# Redesigning a minibinder against Penaeus lectin D

The starting design is a helical minibinder of 83 residues, directed at lectin D from Penaeus.

Target sequence, possibly a single domain: MALSLLLFVLGASTFATVDAACDLPFKVIGGRCFLVENFAKGAWADTNHWCGYYGATLAKLDDASVFAALVQEIKDSGISETFFWIGASDSAAEGNWVWLDGTPVAMGTPFWSLTGSSCTVQEPKGGTGQNCAALHPKRSYYFDDIGCTTQAGAICEKI

Starting design: GLEETMEAKIKIYKKVEEVAKNATEEELVEKLVEIFNEYKKYFDDPEDVLRGMLDFAELINPEVVKDSKARMFKRLIERVKSQ

Backbone model:
Amino acid sequence: MALSLLLFVLGASTFATVDAACDLPFKVIGGRCFLVENFAKGAWADTNHWCGYYGATLAKLDDASVFAALVQEIKDSGISETFFWIGASDSAAEGNWVWLDGTPVAMGTPFWSLTGSSCTVQEPKGGTGQNCAALHPKRSYYFDDIGCTTQAGAICEKI
Amino acid sequence: GLEETMEAKIKIYKKVEEVAKNATEEELVEKLVEIFNEYKKYFDDPEDVLRGMLDFAELINPEVVKDSKARMFKRLIERVKSQ
Repeated sequence: MALSLLLFVLGASTFATVDAACDLPFKVIGGRCFLVENFAKGAWADTNHWCGYYGATLAKLDDASVFAALVQEIKDSGISETFFWIGASDSAAEGNWVWLDGTPVAMGTPFWSLTGSSCTVQEPKGGTGQNCAALHPKRSYYFDDIGCTTQAGAICEKI
Repeated sequence: GLEETMEAKIKIYKKVEEVAKNATEEELVEKLVEIFNEYKKYFDDPEDVLRGMLDFAELINPEVVKDSKARMFKRLIERVKSQ
């Protein structure tokens, strides 16, 4: 009885339906479909446009475990260090950070970097000139606000 | 501009998908160099392009690429730099 039930539960955990499948060239990362793009670099709006070529948008990194899995994938892939755009901006209302779908961006840890020698300066701290969010290669790919015309790679996500 | 670069990137993905499905390691290295040379004018950093192509080839044919990836990347770099 107990051994048969244990094998059934373990068998369920190996079903393909537990893992999301992704259309190529997207890869399953943290159970969602992402494409880490560094072939061509562009401004925030341009890279979002090109995510649209794949039927995707710049990523909505609203789950800490998914974000951690994505960062680990970037580090494991050996990709050259660069900023990667994500789908967050405060261009419509300064200081009001929203994803492309209009939902609010979670502020503070674990997503946004802390800076300064005592780790007391909480990002985002930029003014009207730094209205787009990117993964910062020198800050363990935590979020940072930078100027939207910065030439960066992109994280595309397909639902 | 960016439009041309992204169009080139989509074409690269389609070609790599075609060549990686049934290639041996040696065939894949040769075919990736050919694809790189066809599209290299659209990109600034050869290493990023070659790594991206090889990462995608691994997704298509892990049996050929997974355990040989570092060796294959070294060969790709060597061939491209010798041109």

In the first helix, binder L2, M6, E7 and I10 lie against a largely aromatic surface formed by target W50, Y53 and Y54. Binder K9 makes a salt bridge to target E37 and joins binder I12 and F43 around target F39, while binder Y13 touches target P25 and Y54. In the third helix, binder D48 pairs with target K41, binder R51 hydrogen-bonds to the backbone of target G78, and binder F56 and L59 cover target L24.

All structures and binding effects here are computed, not measured. Each mutant is built from, and compared with, the best design so far, called the working design. Substitutions always refer to the binder.

## 1. E7R+D48N+F56Y

The E7R+D48N+F56Y form is predicted to perform worse than the working design. Previously, E7 rests on target Y53, D48 bonds to target K41 and S80, and F56 covers target L24 and P25. The mutant reverses one charge, removes another and adds a hydroxyl to a nonpolar contact. It cannot be placed reliably on the target, so the cause stays open, and the starting design is retained.

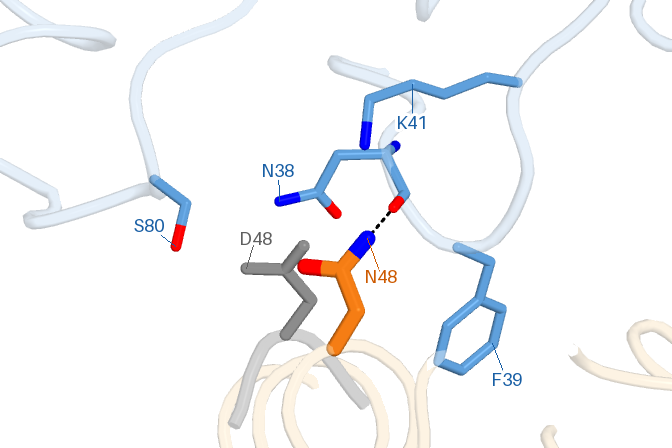
D48N beside target N38, F39, K41 and S80, with the old side chain in gray, the new one in orange and the target in blue. Dashes in these pictures mark polar contacts in a single prediction; the text goes by what most predictions agree on, which may be fewer bonds.

## 2. D55N

With D55N in place, the binder is expected to bind far better. D55, in the third helix, only grazes target S77, whereas N55 hydrogen-bonds to its backbone. An amide can donate a hydrogen bond to a carbonyl and a carboxylate cannot, which, along with the loss of negative charge, may explain the gain. This mutant becomes the working design.

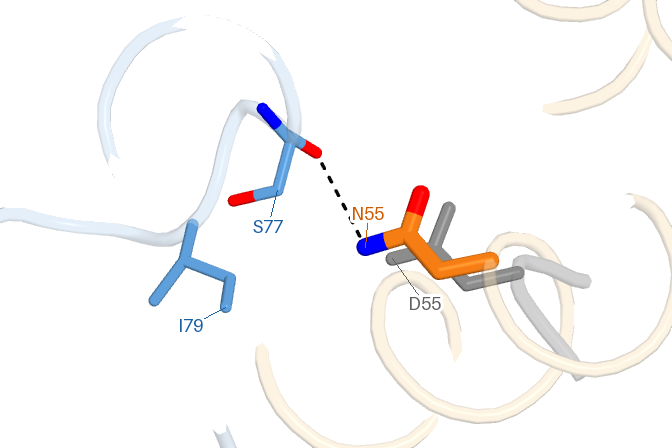
D55N near target S77 and I79.

## 3. M6W+D48E+G52D

Carrying M6W+D48E+G52D, the binder is predicted to attach far less firmly. W6 keeps methionine's contacts with target W50, Y53 and Y54 and reaches target E37. E48 hydrogen-bonds to target N38 and S80 but lacks the salt bridge to target K41. D52 sets a charge against target F39, which binder I12 no longer touches. Crowding, the lost ion pair or a charge against a ring could each be responsible. The mutant is discarded.

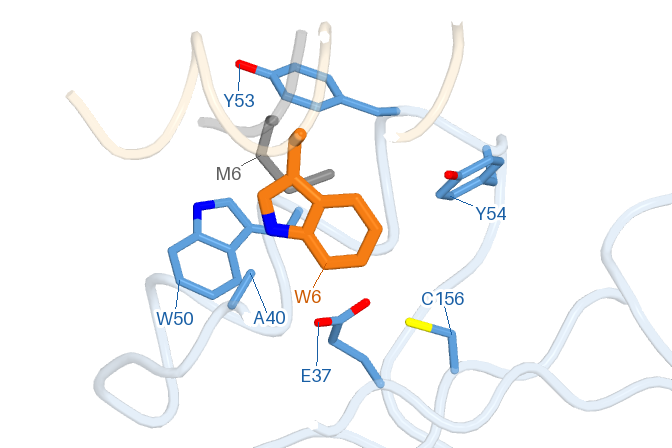
M6W among target E37, W50, Y53 and Y54.

## 4. R51Q+L59M

With R51Q+L59M, modelled binding holds about steady. Q51 hydrogen-bonds to the backbone of target S77 instead of G78 and loses arginine's contact with target I79. M59 still touches target K27 but leaves target L24. The changes may be individually small or may cancel, and neither is adopted here.

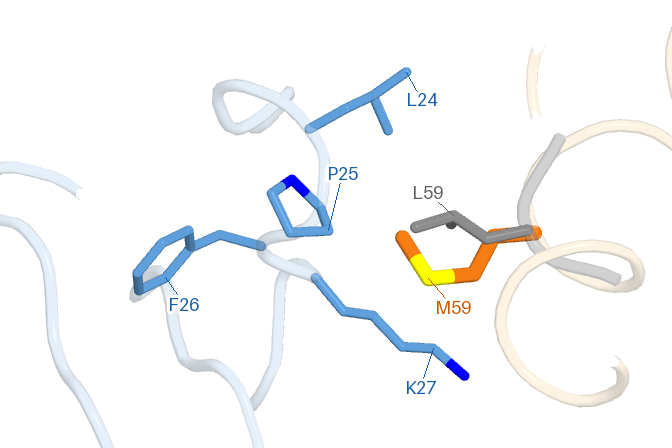
L59M beside target L24, P25 and K27.

## 5. D48K

D48K is a predicted regression from the working design. Aspartate here touches target N38, hydrogen-bonds to target S80 and pairs with target K41. Lysine gives up these contacts and brings its positive charge close to K41. Repulsion is a likely contributor, and a new contact between binder V49 and target F39 does not compensate. D48 stays.

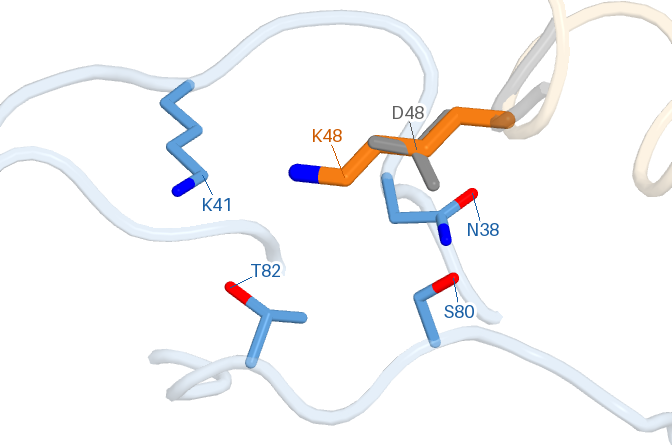
D48K near target N38, K41 and S80.

## 6. T5I+R51Q

In the T5I+R51Q mutant, predicted recognition of the target improves. Q51 again shifts its hydrogen bond to the backbone of target S77, this time staying against both target G78 and I79. I5, like threonine, only brushes target A40, so the contacts do not readily explain the gain. Isoleucine may favor the first helix more than threonine does, but neither substitution is tested alone. Both enter the working design.

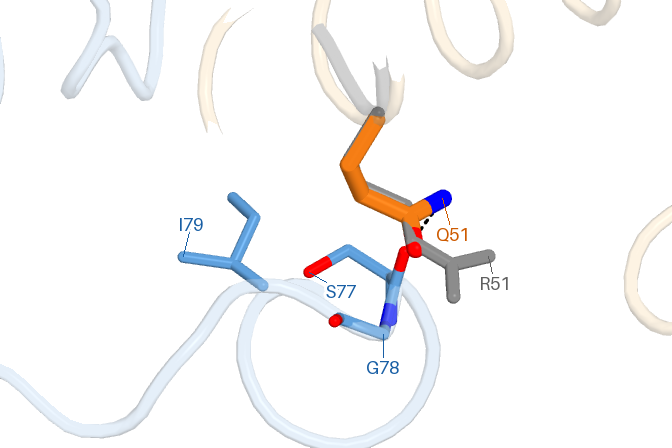
R51Q alongside target S77, G78 and I79.

## 7. E17L+G52L+F56A

The E17L+G52L+F56A form is predicted to perform far worse, and no dependable bound structure emerges. In the working design, E17 touches target L24, G52 lies just off target F39, and F56 covers target L24 and P25. Alanine removes that aromatic cover, while leucine at 52 adds bulk where there may be little room. Either could be costly, and the mutant is dropped.

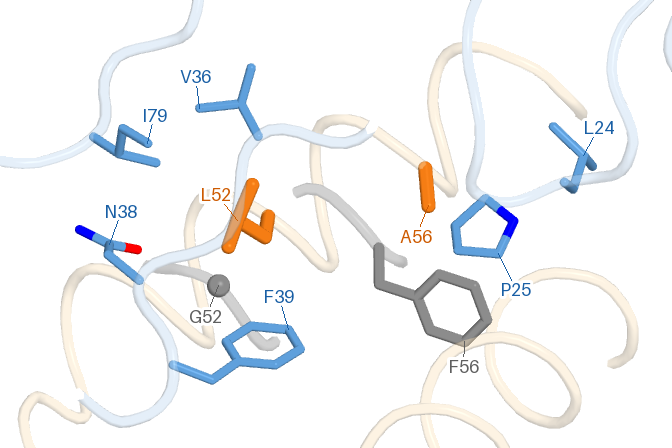
G52L and F56A with target L24, P25, F39 and I79.

## 8. E3P+Y13L+V49R

With E3P+Y13L+V49R in place, the binder is expected to bind far worse. L13 keeps target P25 but loses tyrosine's contacts with target F39 and Y54. P3 makes no lasting contact, though E3 scarcely meets target Y53 either. R49 gains hydrogen bonds to target N38 and the backbone of target F39, where valine hardly touches, yet binder D48 loses its salt bridge. The new bonds apparently cannot offset the losses, and nothing is kept.

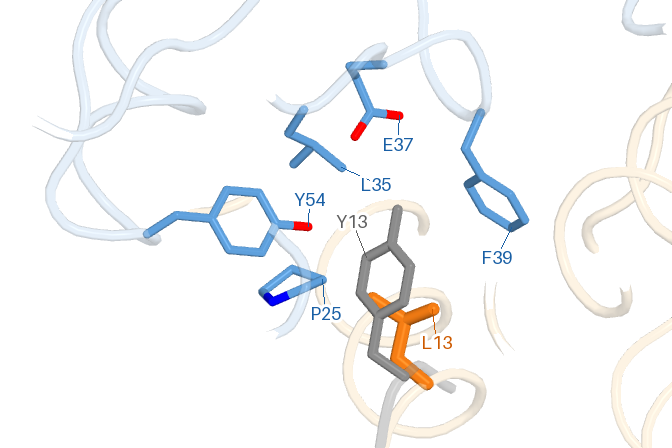
Y13L facing target P25, F39 and Y54.

## 9. D48N

Carrying D48N alone, the binder is predicted to attach about as firmly as the working design. Asparagine gives up the salt bridge to target K41, but keeps the hydrogen bond to target S80 and adds bonds to target N38. These may repay the lost ion pair. The result also suggests that D48N does not by itself account for the first mutant, although the background differs. D48 is retained.

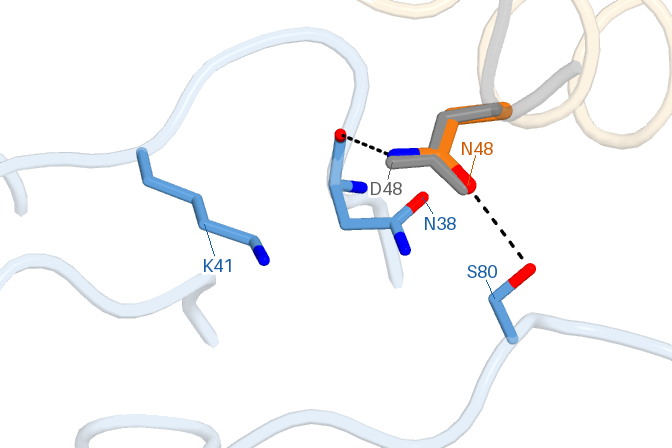
D48N with target N38, K41 and S80.

## 10. L2I+E3K

With L2I+E3K, computed binding stays roughly level. I2 remains on target W50 but loses leucine's contact with target D46. K3, like glutamate, only skims target Y53. This end of the first helix seems to tolerate modest changes, and the working design is unchanged.

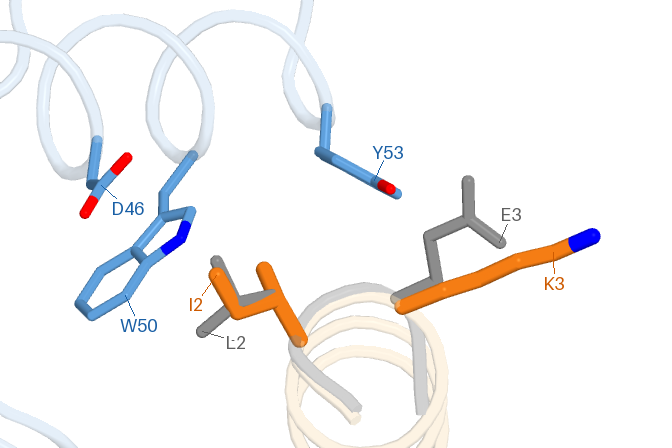
L2I and E3K near target D46, W50 and Y53.

## 11. M6L+K9H+L59E

M6L+K9H+L59E is a large predicted regression. H9 still touches target F39 but reduces the salt bridge with target E37 to a hydrogen bond. Both L6 and binder Y13 lose contact with target Y54, and E59 keeps target K27 but leaves target L24. Histidine, shorter and usually neutral, is plausibly a poor stand-in for lysine, though the blame cannot be divided. The mutant is set aside.

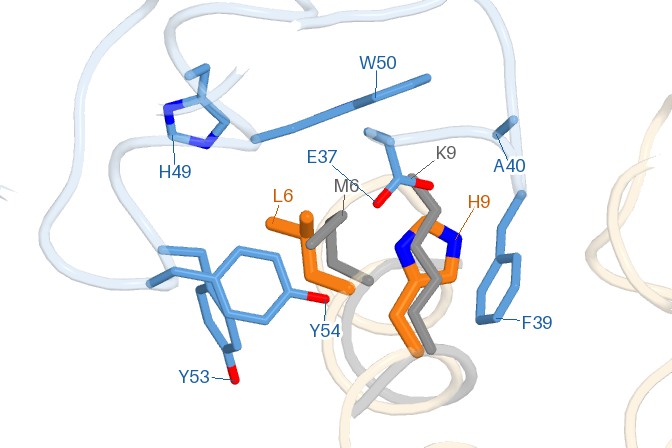
K9H and M6L against target E37, F39, W50, Y53 and Y54.

## 12. M6A+M53A+N55Y

In the M6A+M53A+N55Y mutant, predicted recognition is better than in the working design. Y55 trades asparagine's backbone hydrogen bond for one to target E73, and lies against target S77 and I79. A6 keeps only target Y53, but binder L2 gains contacts with target H49 and W50, and binder I5 now meets W50. Binder A53, like methionine, is barely in reach of target F39.

The smaller residue at 6 may let the first helix settle differently, while tyrosine offers a ring and a hydrogen-bond donor together. Neither effect is isolated, and the gain comes despite lost hydrogen bonds from binder D48 to target S80 and binder Q51 to target S77. All three substitutions are carried forward.

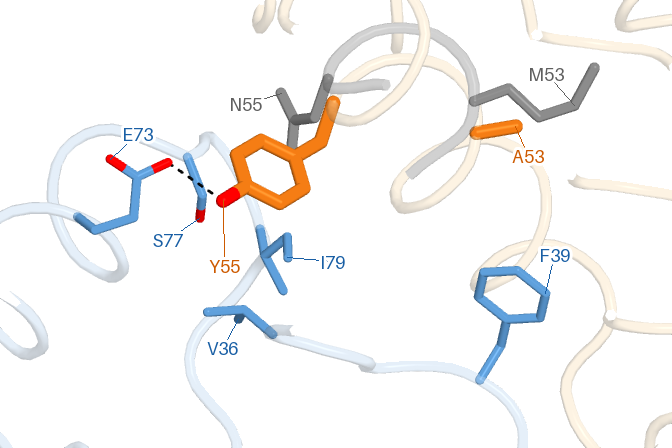
N55Y and M53A with target F39, E73, S77 and I79.

## 13. E17A+V49F+F56V

The E17A+V49F+F56V form is predicted to perform far worse, with no trustworthy placement on the target. Shortening E17 and F56 withdraws side chains that rest on target L24, while F49 puts a large ring where valine already meets target F39. Lost coverage and crowding are both plausible, and the working design stands.

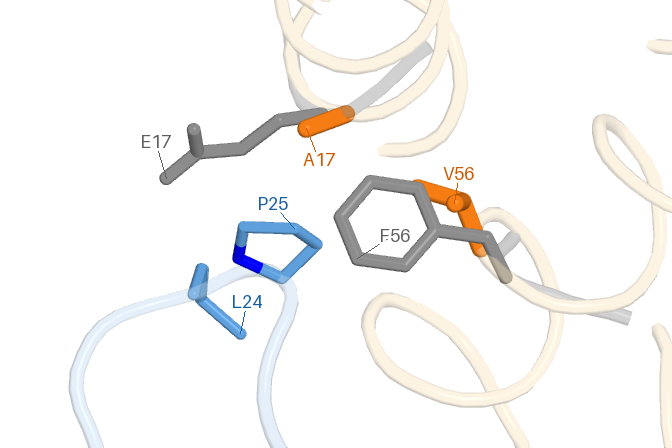
F56V and E17A near target L24 and P25, with the mutant overlaid on the earlier design's pose.

## 14. I5L+K9R+F56I

With I5L+K9R+F56I in place, the binder is expected to bind far worse, and its position is again uncertain. In the working design, I5 touches target W50, and K9 fits among target E37, F39, A40 and W50. The substitutions look conservative, but preserving charge or hydrophobicity does not preserve shape: arginine has a broader tip, and isoleucine lacks the flat ring that F56 lays on target L24 and P25. None is kept.

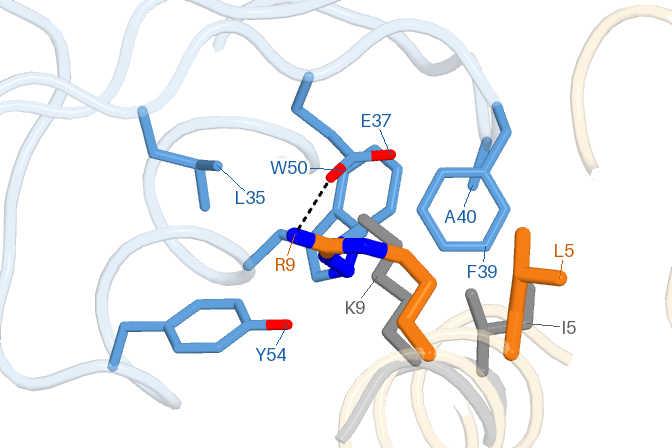
K9R and I5L among target E37, F39, A40 and W50.

## 15. E3K

Carrying E3K, the binder is predicted to attach with about equal firmness. Lysine leans on target Y53, which glutamate only grazes, but neither this contact nor the charge reversal brings a clear benefit. E3 remains.

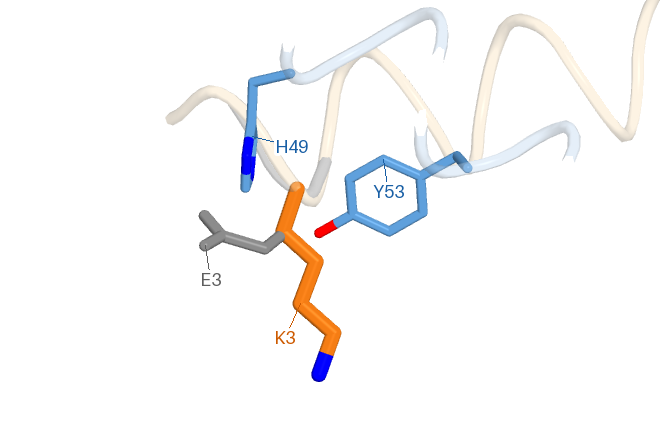
E3K beside target H49 and Y53.

## The resulting design and its target

The best design is mutant 12, which differs from the start by T5I+M6A+R51Q+M53A+D55Y. It is predicted to bind far better, through a confidently modelled interface.

Final design: GLEEIAEAKIKIYKKVEEVAKNATEEELVEKLVEIFNEYKKYFDDPEDVLQGALYFAELINPEVVKDSKARMFKRLIERVKSQ

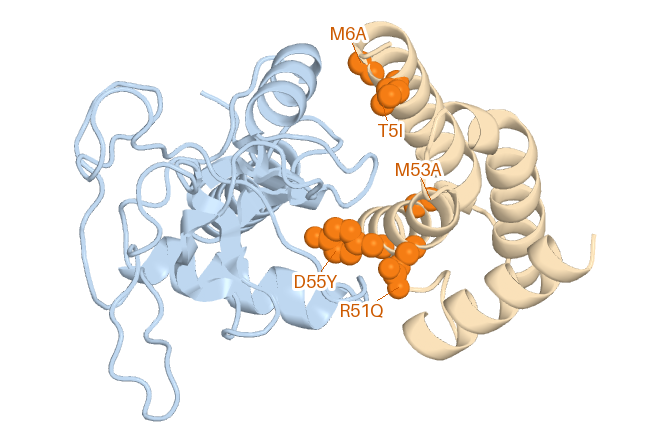
The whole final complex, with the target in pale blue, the binder in pale orange and side chains that differ from the start as orange spheres.

Along the binder's first helix, the predictions favor nonpolar residues at 2 and 5 against target W50, with alanine at 6 in the best combination. They favor keeping K9, which pairs with target E37, and Y13, which spans target P25, F39 and Y54. Position 3 accepts either charge.

Along the third helix, they favor aspartate or asparagine at 48, near target N38 and K41, and a neutral hydrogen-bond donor at 55, either asparagine or a tyrosine that reaches target E73. Glutamine at 51 suits the target loop from G78 to S80. F56 is best left on target L24 and P25: every mutant replacing it loses a reliable pose, although each carries other substitutions too.

The clearest things to avoid are lysine at binder position 48 and the original aspartate at 55. More tentatively, the predictions disfavor bulky or charged additions at binder positions 49 and 52, next to target F39.